Residue replacements in a minibinder directed at an aldehyde-activating protein

Target, an aldehyde-activating protein (or one domain of it) from Gammaproteobacteria incertae sedis: MTQSHQGSCHCGAVRFSYRGEKIERGLRCNCSLCVRKGAIMSAEIIAPENFKIEAGEEALGLYQFGSKVAKHYFCKRCGIYTFHETVRKPGHFRVNLGCVDGVDPFALEADVFDGKHLL

Starting binder, 79 residues: SLREFLREFEREVREQVREYWRQGQYDVAEFVFIESIMELEVAASRSKDSSDKRQYERAARRLIRMLRRLRARKRRLQQ

The two are predicted to dock like this:
Amino acid sequence: MTQSHQGSCHCGAVRFSYRGEKIERGLRCNCSLCVRKGAIMSAEIIAPENFKIEAGEEALGLYQFGSKVAKHYFCKRCGIYTFHETVRKPGHFRVNLGCVDGVDPFALEADVFDGKHLL
Amino acid sequence: SLREFLREFEREVREQVREYWRQGQYDVAEFVFIESIMELEVAASRSKDSSDKRQYERAARRLIRMLRRLRARKRRLQQ
């Protein structure tokens, strides 16, 4: 069953919405980038037809690390990581659940992907 | 069936990896494996059926072995 979810960075300059499953679990990765992001991210990969970004070009920043393959988006005004585009499925996204309205990331159970040993 | 789905999933991943590798995009090919392994491990963790969970886990292990071989090949190209 799909639901509508809405989210934003802290200052509101980057907003997003998506249709997806009820958020019952999150995903963490222990690789060097994800540890520093500090975020619990959506376990669901969100297809482009279900995802909308509402941000001016001046507000939405892009970070690419190492090989510059994965695209990590953040708010240039407040610095908050909001969502990233997956490499395997171009145009698909995972979101920072700390940005999603109504989600308490401290109450969610999280699966931990061992990215440190694979990256 | 899940077994048939996983066979096709792994075939698609291998095809995607081979194409990026052929194009000289070695780091992209590597990340295709990494993200595919993540998808399988998430699916395993969310499985309520222990047989399904084991199938996802075995698929993830197969892809991990392929990733290790790809990395070894990549390192030789960089020497």

The site on the target comprises strand residues Leu27, Asp111 and Phe113, loops around Val69 and Arg88, and the terminal Leu118 and Leu119. Binder helix 2 lies across it, flanked by helices 1 and 3. All structures are modelled, so every effect on binding is a prediction and not a measurement. Each candidate is compared with the parent sequence, the best binder up to that point, and its replacements are kept only where stated.

Candidate 1 combines Glu35→Ile, Glu41→Pro and Arg71→Lys, and predicted affinity falls sharply. No reliable pose emerges. Binder Glu35 normally hydrogen-bonds to the backbone of target Val87 and Arg88, which an isoleucine side chain cannot do, and proline may distort helix 2 beside target Phe113.

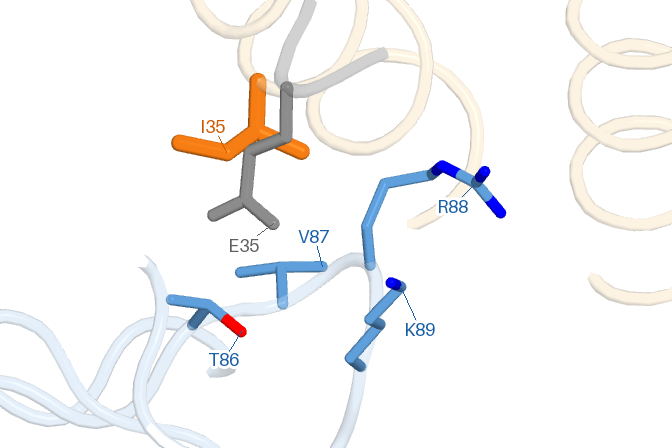
Glu35→Ile beside target Thr86 to Lys89, with the old side chain gray, the new one orange and target residues blue. The close-ups each come from a single predicted structure, whose polar contacts are dashed; a bond that most other predictions lack is treated as absent in the text.

Candidate 2, with Glu35→Lys, Ile37→Thr and Arg46→Leu, is far inferior by the score. Its placement is uncertain, but lysine cannot accept backbone hydrogen bonds as glutamate can, and leucine cannot keep Arg46's salt bridge to target Glu21.

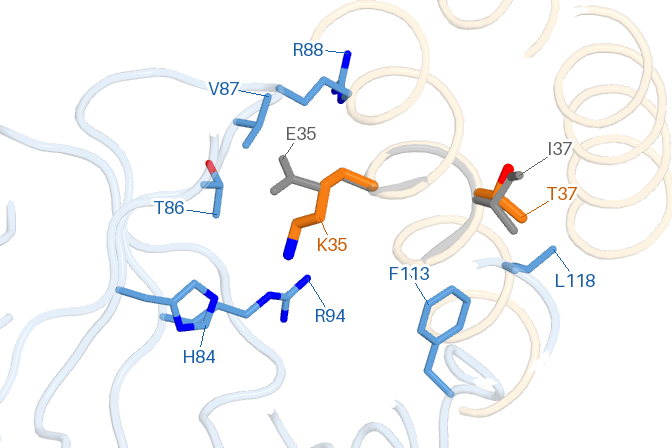
Glu35→Lys and Ile37→Thr, laid onto the parent pose, with target Val87, Arg88, Phe113 and Leu118.

In candidate 3, Asp27→His, Ser36→Glu, Glu39→Met and Ser45→Lys are predicted to be severely damaging. The complex cannot be modelled with confidence. One plausible cause is removal of the binder Glu39 charge, which pairs with target Arg88 and Lys89.

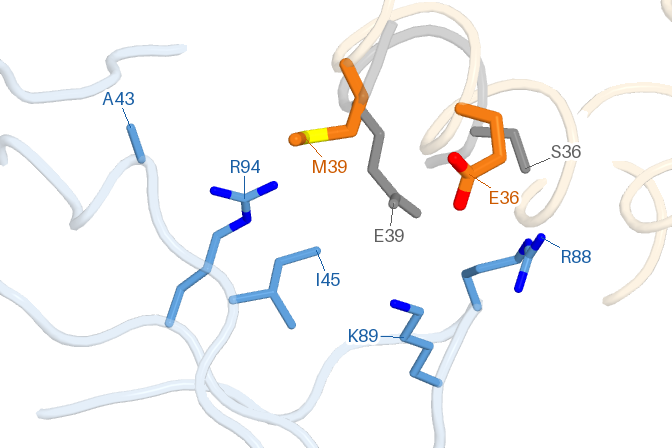
Glu39→Met and Ser36→Glu near target Ile45, Arg88 and Lys89.

Val32→Tyr, Glu35→Asn and Ser45→Tyr, in candidate 4, are expected to reduce affinity greatly. No dependable pose results. Asparagine may be too short to reach the target backbone, while the tyrosines could crowd target Arg88 and Asp111, the hydrogen-bond partner of binder Ser45.

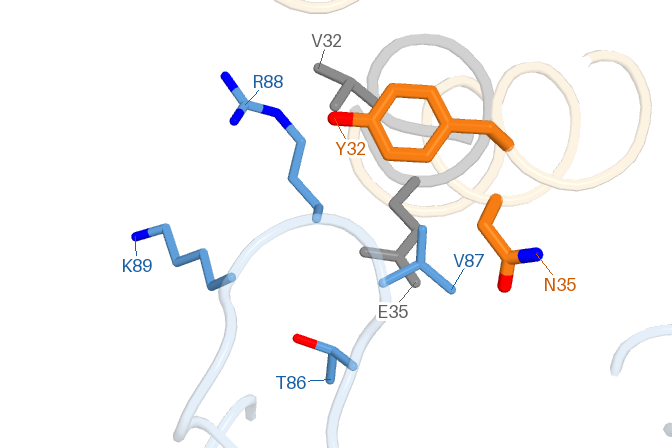
Glu35→Asn and Val32→Tyr beside target Thr86 to Lys89.

Candidate 5 carries Gln16→Asn, Ile37→Gly, Glu39→Lys and Arg46→Tyr, and predicted affinity falls steeply. Its binding mode is unresolved. Lys39 would bring positive charge toward target Arg88 and Lys89, and glycine may loosen helix 2.

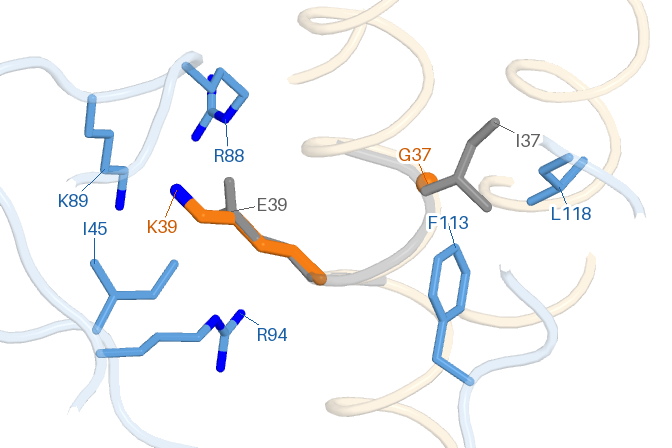
Glu39→Lys and Ile37→Gly, laid onto the parent pose, with target Arg88, Lys89, Phe113 and Leu118.

With Trp21→Tyr, Val42→Leu and Ile64→Lys, the modelled interface improves, and candidate 6 becomes the parent sequence. Val42 rested on target Leu27, whereas the longer leucine reaches target Ala43 and Asp111. Position 21 has no lasting contact, and Lys64 largely leaves target Leu118, which binder Ile34 now meets. Fuller packing at position 42 is a likely, though unisolated, cause.

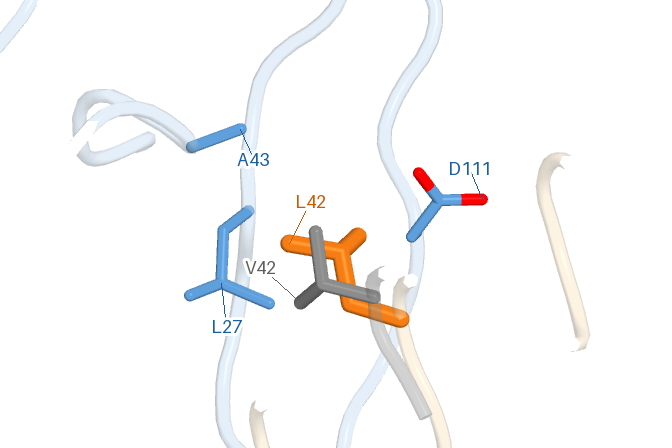
Val42→Leu among target Leu27, Ala43 and Asp111.

In candidate 7, Phe9→Met, Asp27→Gly, Phe31→Met and Arg71→Lys are predicted to be tolerated, without gain. Position 9 draws back from target Arg88, and positions 27 and 31 lose target Ser67 and Val69, respectively, suggesting that these contacts are dispensable here. Lys71 preserves the hydrogen bond to the backbone of target Leu118.

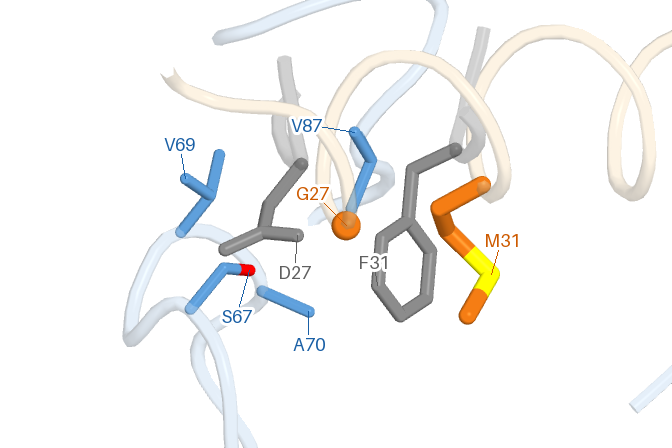
Phe31→Met and Asp27→Gly near target Ser67, Val69 and Val87.

Val28→Leu, Phe31→Met and Ala59→Gln leave predicted affinity essentially unchanged in candidate 8. Leu28 adds contact with target Val87 while Met31 gives up target Val69, perhaps an even exchange. Position 59 stays off the interface.

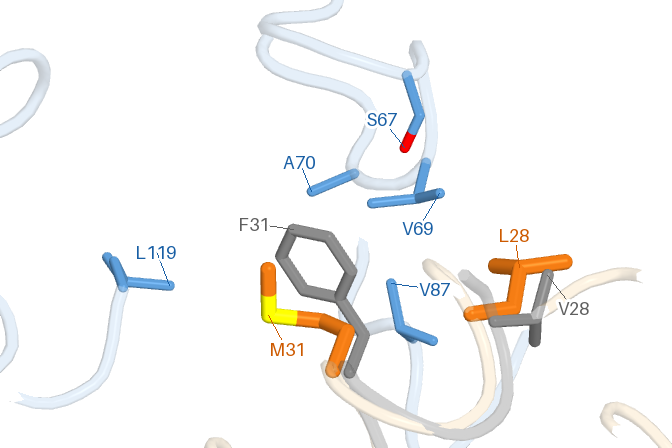
Phe31→Met and Val28→Leu near target Val69, Val87 and Leu119.

Candidate 9 introduces Gln16→Met, Glu39→Ser, Leu42→Val and Leu67→Val, and the modelled interface deteriorates greatly. Target Arg88 loses both its backbone hydrogen bond with binder Gln16 and its salt bridge with binder Glu39. Val42 returns to target Leu27, and Val67 falls short of target Leu118. New packing by binder Phe31 and Arg71 apparently cannot compensate.

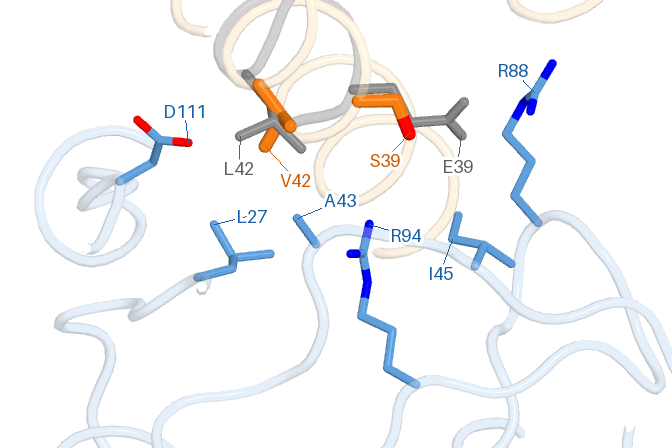
Glu39→Ser and Leu42→Val with target Leu27, Ile45, Arg88 and Asp111.

Candidate 10, with Val28→His, Phe31→Met, Ala43→Lys and Leu63→Phe, is superior by the score and becomes the parent sequence. His28 still lies against target Val69, and position 31 adds target Leu119 to its partners Val69 and Val87. Binder positions 43 and 63 make no persistent contact. Because Met31 also appeared in two neutral candidates, without reaching that leucine, any benefit from it probably depends on context.

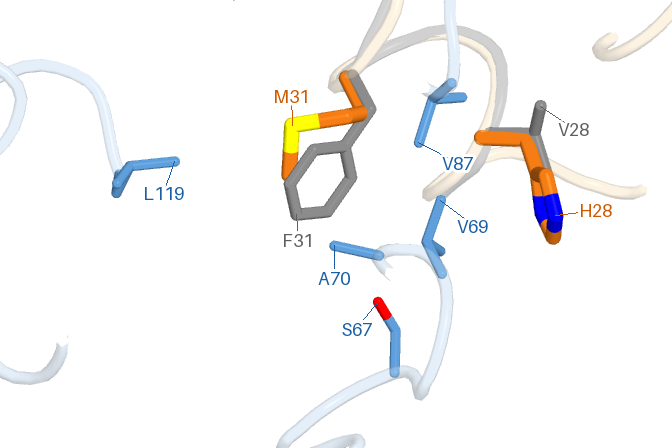
Phe31→Met and Val28→His near target Val69, Val87 and Leu119.

Predicted affinity falls sharply in candidate 11, which carries Asp27→Tyr, Val32→Met, Met38→Lys and Arg46→Ala. No trustworthy pose is obtained. Met38 had covered target Leu27 and Phe113, and burying a charge against this nonpolar patch is probably costly.

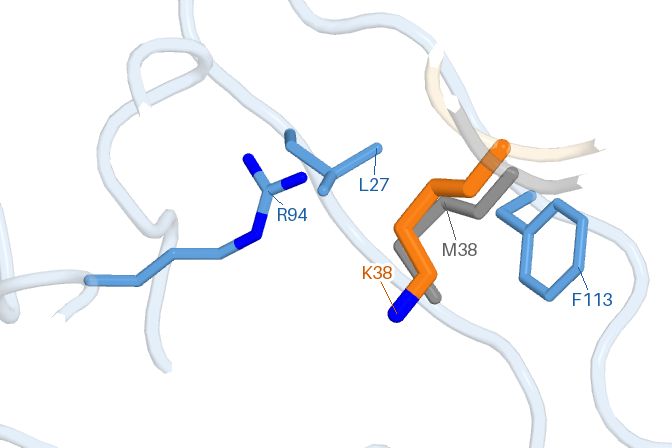
Met38→Lys beside target Leu27, Arg94 and Phe113.

Val32→Ala, Glu35→Arg and Ile37→Val make candidate 12 far inferior by the score. Its position on the target is uncertain. Arginine puts a bulky cation where glutamate bonded to the backbone of target Val87 and Arg88, and the two smaller residues may thin the packing on target Arg88, Phe113 and Leu118.

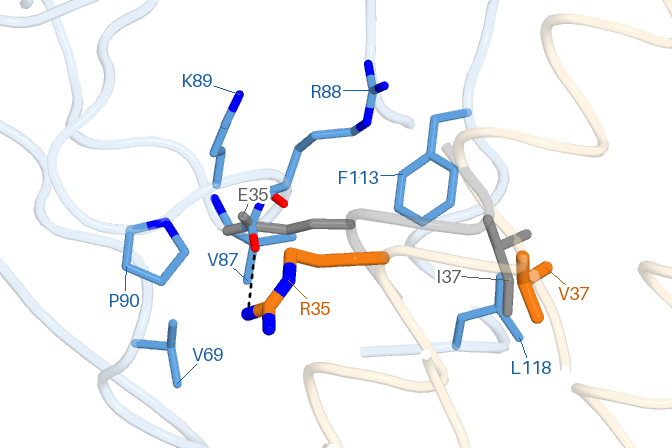
Glu35→Arg and Ile37→Val with target Val87, Arg88, Phe113 and Leu118.

In candidate 13, Val32→Leu, Glu35→Ile and Leu67→Asn are expected to reduce affinity severely. Again no convincing complex forms. Isoleucine now appears without the proline of candidate 1, which further implicates the lost Glu35 hydrogen bonds, although Asn67 could also destabilize helix 3.

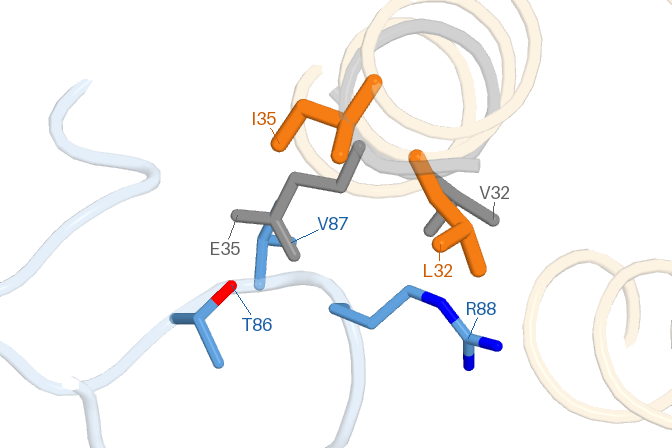
Glu35→Ile and Val32→Leu beside target Thr86, Val87 and Arg88.

Candidate 14 combines Phe9→Tyr, Tyr20→Phe and Ser36→Ile, and the modelled interface deteriorates. Ile36 gains packing against target Arg88, but binder residues 9 and 35 lose close packing there. The bulkier side chain may disturb how this arginine is seated.

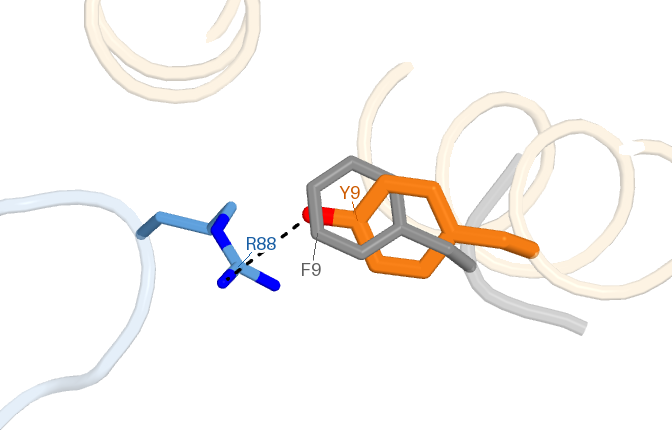
Phe9→Tyr beside target Arg88.

Glu30→Val, Ile34→Val and Arg46→His are together predicted to be advantageous, making candidate 15 the parent sequence. Arg46 sat near the like charge of target Arg25, whereas histidine lies against that residue and hydrogen-bonds to it and to target Asp111. Binder Ser45 also gains a hydrogen bond to target Arg25, and binder Leu42 adds target Leu27. Val34 keeps target Phe113 and Leu119, and position 30 remains uninvolved, so relief of repulsion at position 46 is the likeliest explanation, though not tested alone.

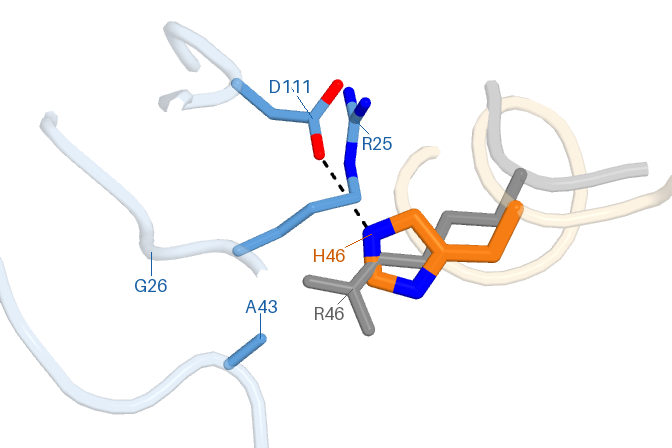
Arg46→His near target Arg25, Ala43 and Asp111.

With Phe9→Asn, Glu12→Ala, Met31→Glu and Glu41→Gln, predicted affinity falls in candidate 16. Glu31 loses target Leu119 and sets a charge against target Val69 and Val87, probably a poor match. Asn9 only grazes target Arg88, binder Glu39 shifts its salt bridge from that residue to target Arg94, and binder Ser45 loses its bond to target Arg25.

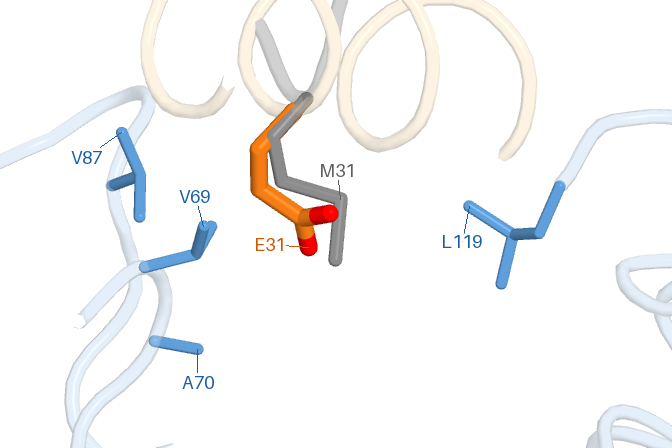
Met31→Glu among target Val69, Val87 and Leu119.

Candidate 17, with Val13→Ile, Val32→Ser and Met38→Ile, is inferior by the score. Ile13 maintains contact with target Arg88, but Ser32 scarcely reaches it. Ile38 still meets target Leu27 and Phe113, yet binder Ile37 and Glu41 both lose the latter, and Ile37 also loses target Leu118. A branched side chain may fit here less readily than flexible methionine.

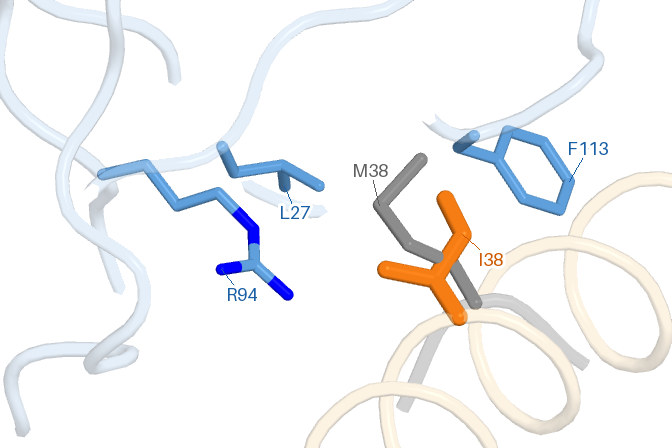
Met38→Ile beside target Leu27, Arg94 and Phe113.

The best design overall is candidate 15, which accumulates the replacements of candidates 6, 10 and 15. It is far superior to the starting binder by the score, and its interface is modelled with confidence.

Final sequence: SLREFLREFEREVREQVREYYRQGQYDHAVMVFVESIMELELKASHSKDSSDKRQYERAARRFKRMLRRLRARKRRLQQ

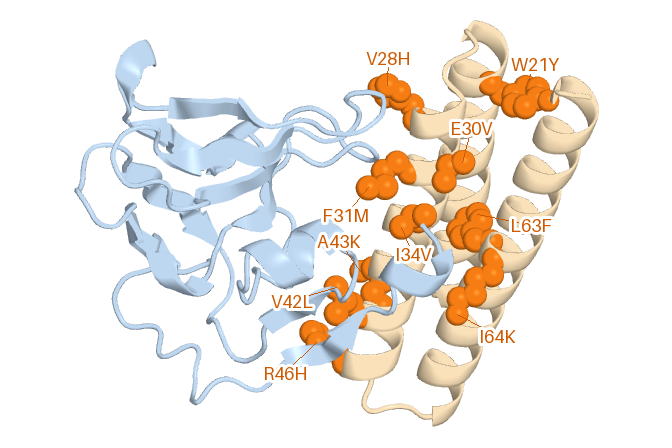
The final complex, with the target pale blue, the binder pale orange and side chains that differ from the start as orange spheres.

The predictions favor a binder that holds the target Arg88 loop with two acids on helix 2: Glu35 for backbone hydrogen bonds and Glu39 for a salt bridge. Every candidate replacing either fares far worse, although always with other changes present. Binder Gln16 adds a backbone hydrogen bond, while Phe9, Val13 and Val32 supply nonpolar packing around the arginine.

Elsewhere they favor hydrophobic binder side chains: methionine or phenylalanine at 31 against target Val69 and Val87, Val34, Ile37 and Met38 around target Phe113, and leucine at 42 over target Leu27 and Ala43. Neutral hydrogen-bonding residues, binder Ser45 and His46, appear to suit target Arg25 and Asp111. The modelled results argue against positive charge at binder positions 35, 39 and 46, charged residues at 31 or 38, and proline or glycine in the middle of helix 2.